User: The target is an antirestriction protein from Gammaproteobacteria.

Target sequence: MKTARQQFLIQSQLVSDEQRLAFLPKHLNKEYLSFESSVYRVMDTICGNYNGGYWDFFELGNNGFYMAPHSSESFTIFVHGNGYEGSVSCDAAGIIATTYALNNLAWLTESEELIDKYYSLLDFARQHPEFRQIFAAID

Starting minibinder: SPVAEAMAMAKIALEAALDYAKVGVPISPEKVKEVHDVIDLLDKADDDDVEALARARALIKEYLEENGYQPR

Predicted complex (target, then binder):
């Protein structure tokens, strides 16, 4: 699979408050509550200075999505599995946590749809200014 | 149609409100009944039923105002 190549700029759009309630279920069907909990648990695990808070949702132009903490702070990431250690923006931290949650759920359910969401997010992450940190964190 | 698409999204939102109630986001029994009634209305609505859509959107707005903008 050719996941390293980017042919078009993938747009990212903040999900409005009015659209938040339907957002995760439209992408994930019945798995969305488990997914949401998994994102928060990943963040608690990898980020020592994360202390909860409000999260933004982002729609991607390639039918992907992610969620990220609504914060102006940098987040200190440490991933025990691969040894990554570094500081990233809230947006990059969200992409990392969403990627882990999608990957875990896709393997547990063997869902083609979740695998597609996972790769759509990776394609977006390749264009991100912090792509080196993101990809180092997710291995 | 744009109205039909909006009604489908509104139904998904109302169903999500019921799902969040199952995991402890508080919602009154009266509101649960109203959500079920509006979902039934949306299921029976014609593709351009702007009145059903408006009623569904009002209910979603009330839910979001009571629970903030991030259901948990």
């Amino acid at each position: 699979m050719k996941t390293a190549r980017q042919q078009f700029l993938i747009q990212s759009q903040l999900v409005s408050d009015e659209q938040r309630l339907a957002f995760l279920p439209k992408h994930l069907n019945k798995e969305y509550l488990s997914f949401e909990s998994s994102v928060y648990r990943v963040m608690d695990t990898i980020c020592g200075n994360y202390n909860g808070g409000y999260w933004d949702f982002f729609e991607l132009g390639n039918n992907g999505f992610y969620m990220a903490p609504h914060s102006s702070e940098s987040f200190t990431i440490f991933v025990h599995g691969n040894g990554y250690e570094g500081s990233v923006s809230c947006d990059a931290a969200g992409i990392i946590a969403t990627t882990y949650a999608l990957n875990n759920l896709a393997w547990l359910t063997e869902s083609e749809e979740l695998i597609d969401k996972y790769y759509s997010l990776l394609d977006f992450a390749r264009q991100h200014p912090e792509f080196r940190q993101i990809f180092a964190a997710i291995d | 149609s744009p109205v039909a698409e909006a009604m489908a999204m509104a139904k998904i939102a109302l169903e999500a409100a019921l799902d969040y109630a199952k995991v402890g986001v508080p919602i009154s029994p009266e509101k649960v009944k109203e959500v079920h009634d509006v979902i039934d209305l949306l299921d029976k609505a014609d593709d351009d039923d702007v009145e059903a859509l408006a009623r569904a959107r009002a209910l979603i707005k009330e839910y979001l105002e009571e629970n903030g903008y991030q259901p948990r």

All structures and binding effects discussed here are computed, not measured.

The first round is A13L. Ala13, in the binder's first helix, rests against the target's Leu21 and Ala22. What happens?

Model: The variant scores far below the parent, the best design so far, and gets no reliable placement. Leucine probably needs more room than this spot offers.

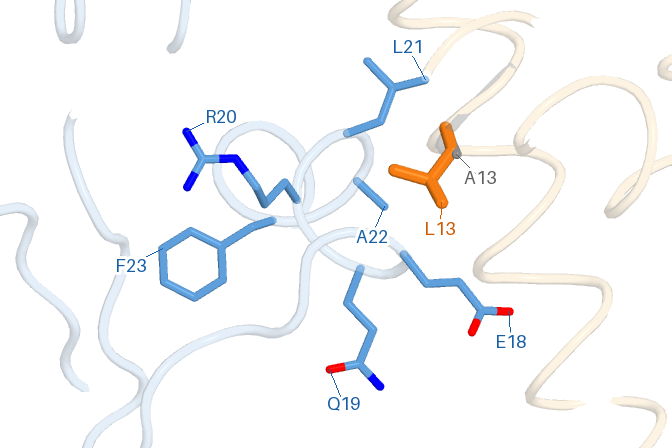
A13L is overlaid on the parent's pose near target Leu21 and Ala22, with the old side chain gray, the new one orange and target residues blue. In every panel, a dashed line is a polar contact in that particular model; the text goes by what most predictions agree on, which may be fewer bonds.

User: Binder loop residue Tyr69 touches target Asp17 and Tyr54 and makes a backbone hydrogen bond to Arg20. What about Y69E?

Model: The predicted effect is negative, and the binding mode becomes uncertain. Glutamate may be repelled by the target's Asp17.

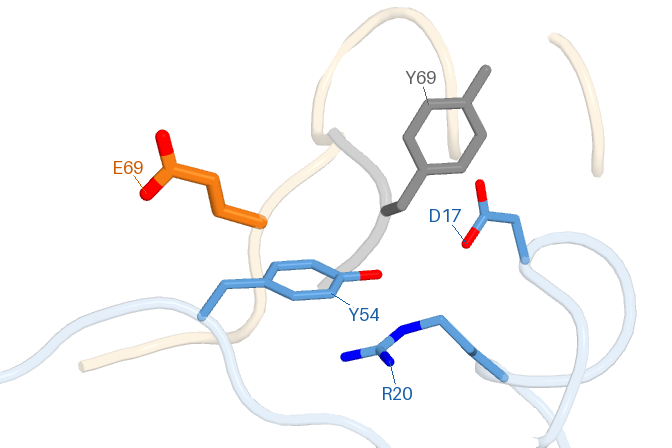
Y69E is overlaid on the parent's pose beside target Asp17, Arg20 and Tyr54.

User: Ile60, in the binder's third helix, only grazes target Leu21. How does I60Y fare?

Model: It is much less likely to bind, by the model. No dependable pose emerges, perhaps because the ring cannot fit between binder and target.

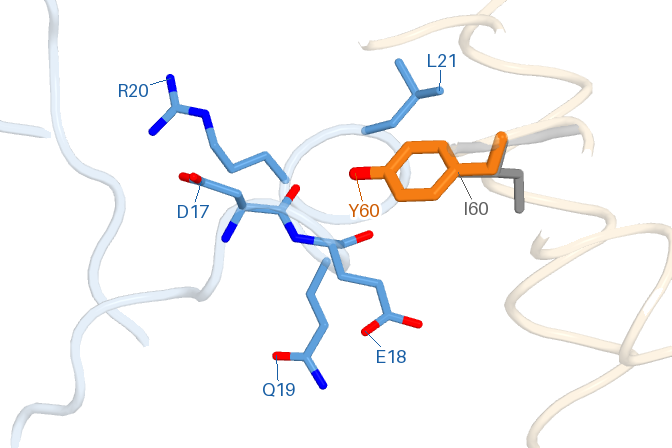
I60Y is superimposed on the parent's pose near target Arg20 and Leu21.

User: And I12A? The binder's Ile12 lies against target Ala22 and Pro25.

Model: It scores below the parent, with no clear docking position. A lone methyl group probably leaves that nonpolar patch poorly covered.

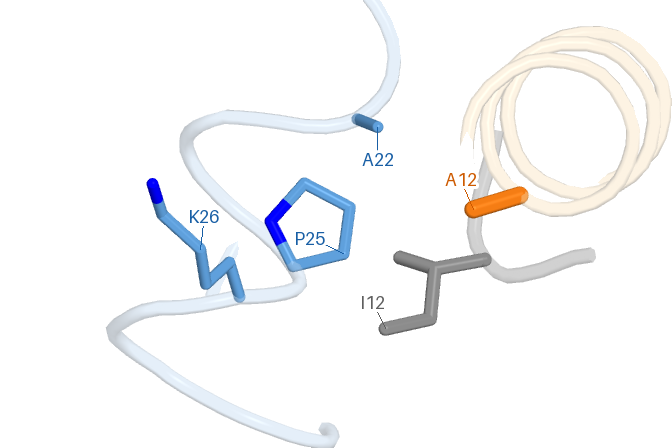
I12A is shown with target Ala22, Pro25 and Lys26.

User: Binder Ala16 contacts target Leu21. What does A16F do?

Model: The modelled interface deteriorates sharply, and the binder cannot be placed with confidence. The bulky ring likely holds the first helix away from the target.

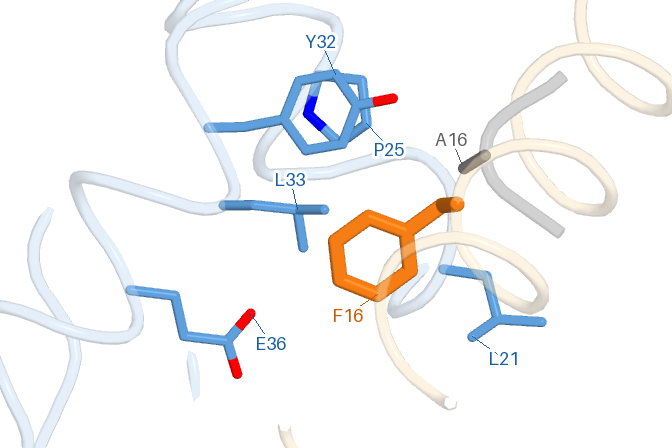
A16F appears among target Leu21, Pro25, Tyr32 and Leu33.

User: What about I12V, at the binder isoleucine covering target Ala22 and Pro25?

Model: The predicted effect is strongly negative, with no trustworthy pose. Isoleucine's reach seems to matter, though that does not explain why valine fares worse than alanine.

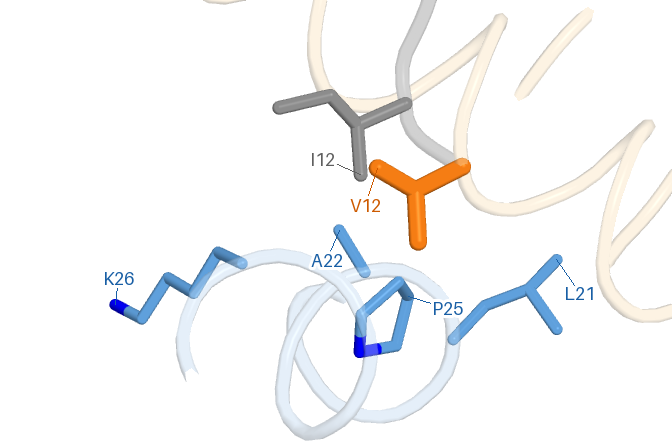
I12V is overlaid on the parent's pose near target Ala22 and Pro25.

User: Met9, in the binder's first helix, leans on target Lys26. How does M9E compare?

Model: It scores above the parent and replaces it. Glu9 forms a salt bridge with Lys26, and this charge pairing is the likely benefit. In the binder's loop, Pro71 gains contact with target Tyr54, while Tyr69 lets go of target Asp17 and Gln70 of target Trp55.

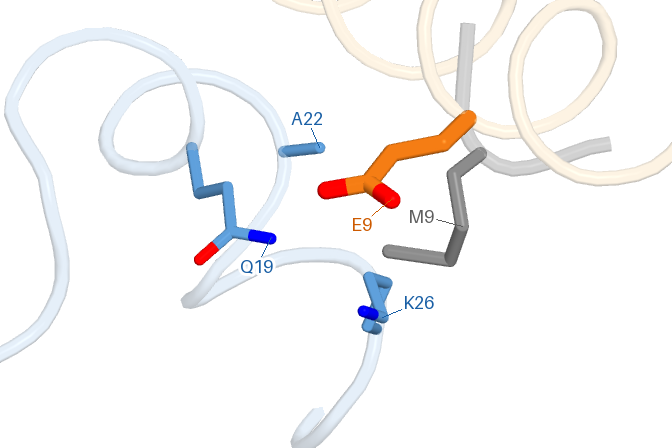
M9E is shown with target Gln19, Ala22 and Lys26.

User: Next is A13N, at the binder alanine facing target Leu21 and Ala22. What follows?

Model: By the model, binding is far less likely, and the pose is unresolved. Polar asparagine fares badly just as nonpolar leucine does, suggesting that size is the problem.

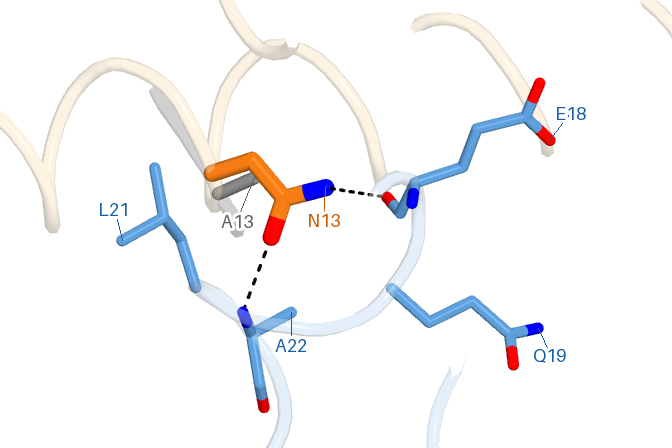
A13N appears beside target Glu18, Leu21 and Ala22.

User: Binder Tyr20 touches target Leu21, Tyr32, Leu33 and Glu36, and hydrogen-bonds to that glutamate. What does Y20E do?

Model: It scores far below the parent and yields no convincing complex. The substitution probably strips away the ring's packing and brings a negative charge up to Glu36.

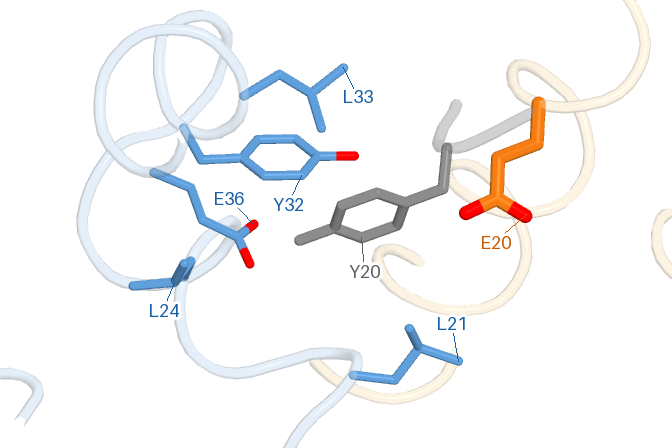
Y20E is superimposed on the parent's pose among target Leu21, Tyr32, Leu33 and Glu36.

User: The binder's C-terminal Arg72 has a backbone hydrogen bond to target Tyr50. What about R72Y?

Model: The predicted effect is negative. Tyr72 finds no lasting partner, and binder Gln70 replaces Pro71 against target Tyr54. The terminus seems to lose its hold without gaining another.

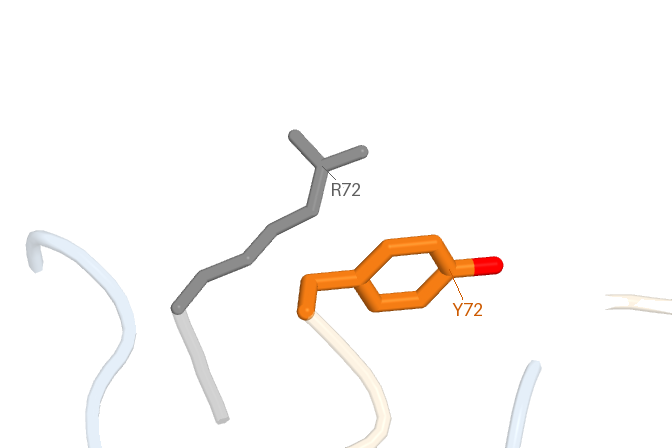
R72Y is shown with the parent laid onto the new pose and no target residue close enough to draw.

User: And R72L, replacing that same arginine with its backbone bond to target Tyr50?

Model: The modelled interface improves, making this the parent. Leu72 settles against target Glu36 and Tyr40. Binder Leu64 now reaches target Leu21, and binder Tyr69 meets target Asp17 and Tyr54, which Pro71 leaves. Leucine may seat the tail in a way that helps this wider packing.

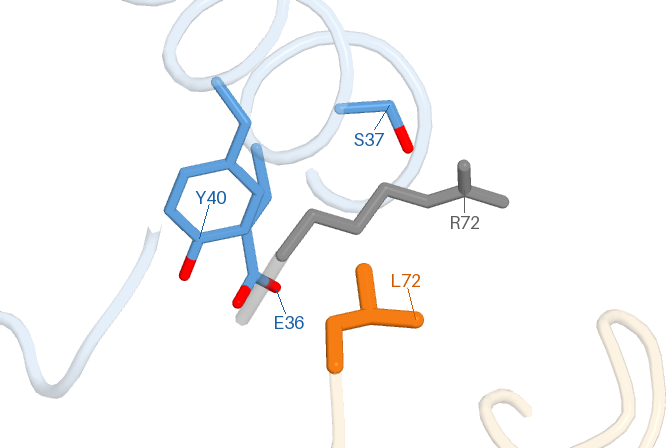
R72L is shown near target Glu36, Ser37 and Tyr40, with the parent laid onto the new pose.

User: Binder Tyr69 now touches target Asp17 and Tyr54, with its backbone bond to Arg20. How does Y69K do?

Model: It scores about level with the parent, so tyrosine stays. Lys69 keeps those contacts and adds a salt bridge to Asp17, while binder Leu64 loses target Leu21. The gain and loss may cancel.

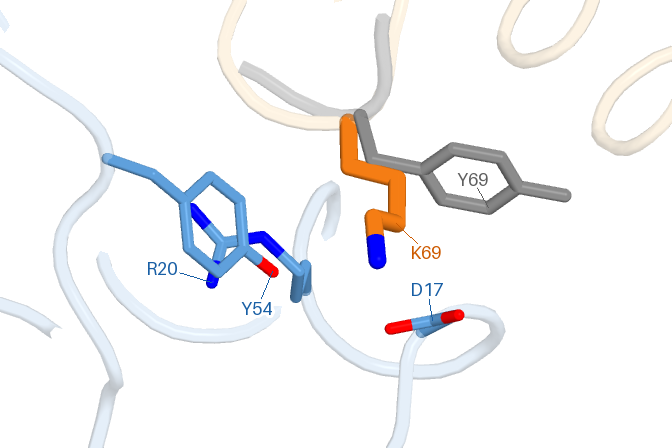
Y69K appears with target Asp17, Arg20 and Tyr54.

User: Binder Glu9 lies against target Lys26 in a salt bridge. What happens with E9Q?

Model: The predicted effect is strongly negative. Gln9 only brushes target Ala22 and Lys26, the binder shifts, and its Ala16 leaves target Leu21. Glutamine is similar in shape but neutral, so the charge appears to be what counts.

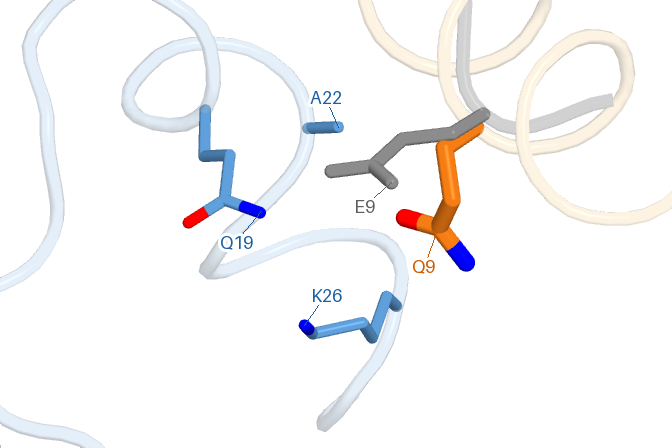
E9Q is shown near target Gln19, Ala22 and Lys26.

User: What about L72F, where the binder's leucine rests on target Glu36 and Tyr40?

Model: This variant is much less likely to bind, by the model. Phe72 keeps both partners and adds target Leu33, so the contacts do not explain the drop.

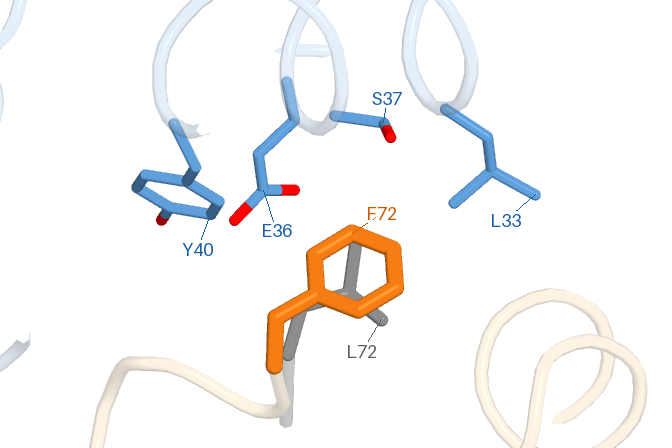
L72F appears among target Leu33, Glu36 and Tyr40.

User: Leu64, in the binder's third helix, touches target Leu21. What does L64M do?

Model: The modelled interface improves greatly, and this becomes the parent. Met64 touches the same Leu21. Its flexible, unbranched chain may fit more snugly, though the contacts alone do not show why.

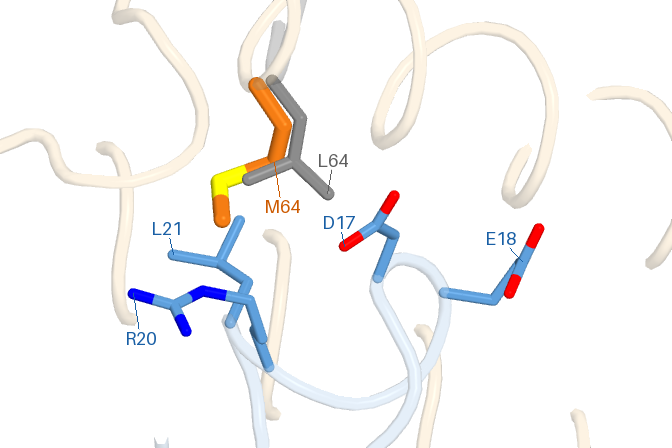
L64M is shown with target Asp17, Arg20 and Leu21.

User: Binder Tyr69 sits against target Asp17, Arg20 and Tyr54, still backbone-bonded to Arg20. How does Y69R fare?

Model: It scores far below the parent. Arg69 keeps the backbone bond, touches Asp17 and Tyr54, and forms a salt bridge with Asp17, while packing against Arg20 passes to binder Met64. Since lysine makes the same bridge without a penalty in the previous parent, the cause is unclear.

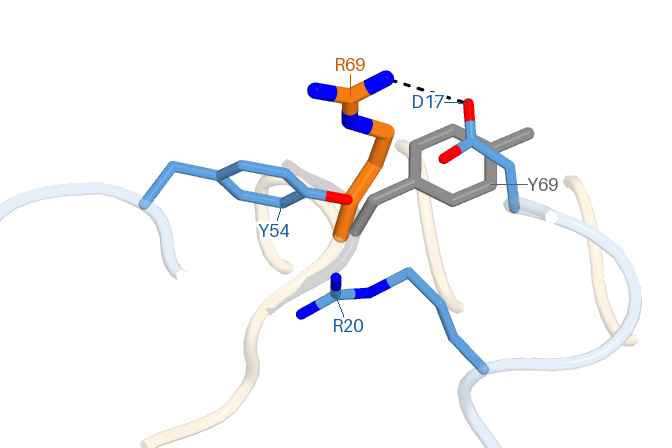
Y69R appears beside target Asp17, Arg20 and Tyr54.

User: Which design ranks highest overall?

Model: The one carrying M9E+L64M+R72L, which scores far above the start and has a confidently predicted interface.

Its sequence: SPVAEAMAEAKIALEAALDYAKVGVPISPEKVKEVHDVIDLLDKADDDDVEALARARALIKEYMEENGYQPL

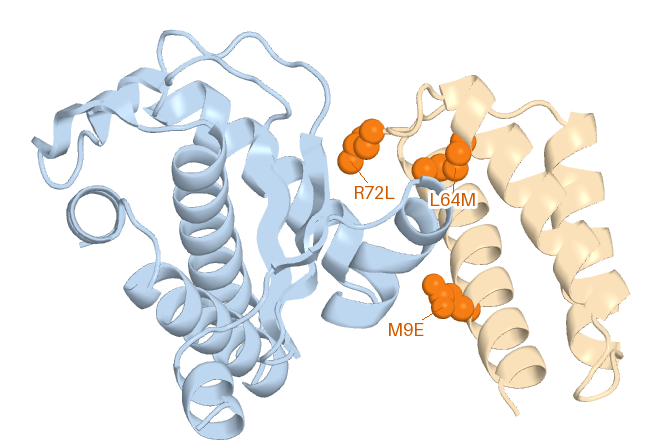
The whole final complex has the target in pale blue and the binder in pale orange, with side chains that differ from the start as orange spheres.

User: What does this target want from a binder?

Model: The predictions favor close packing around the target's Leu21, supplied by binder Ala13, Ala16 and Tyr20 from the first helix and Ile60, Tyr63 and Met64 from the third. Binder positions 13 and 16 do best small, 20 as tyrosine and 64 as methionine. Position 12 suits isoleucine over target Ala22 and Pro25, and position 9 a negative charge facing target Lys26. Binder Asp19 and Val23 also meet target Tyr32 and Leu33, respectively, though no round tests them.

In the binder's tail, the predictions favor leucine at 72, beside target Glu36, and tyrosine at 69, with lysine comparable where tried. They disfavor extra bulk at 13, 16 and 60, shorter side chains at 12, a neutral residue at 9, glutamate at 20 or 69, arginine at 69 and aromatic rings at 72.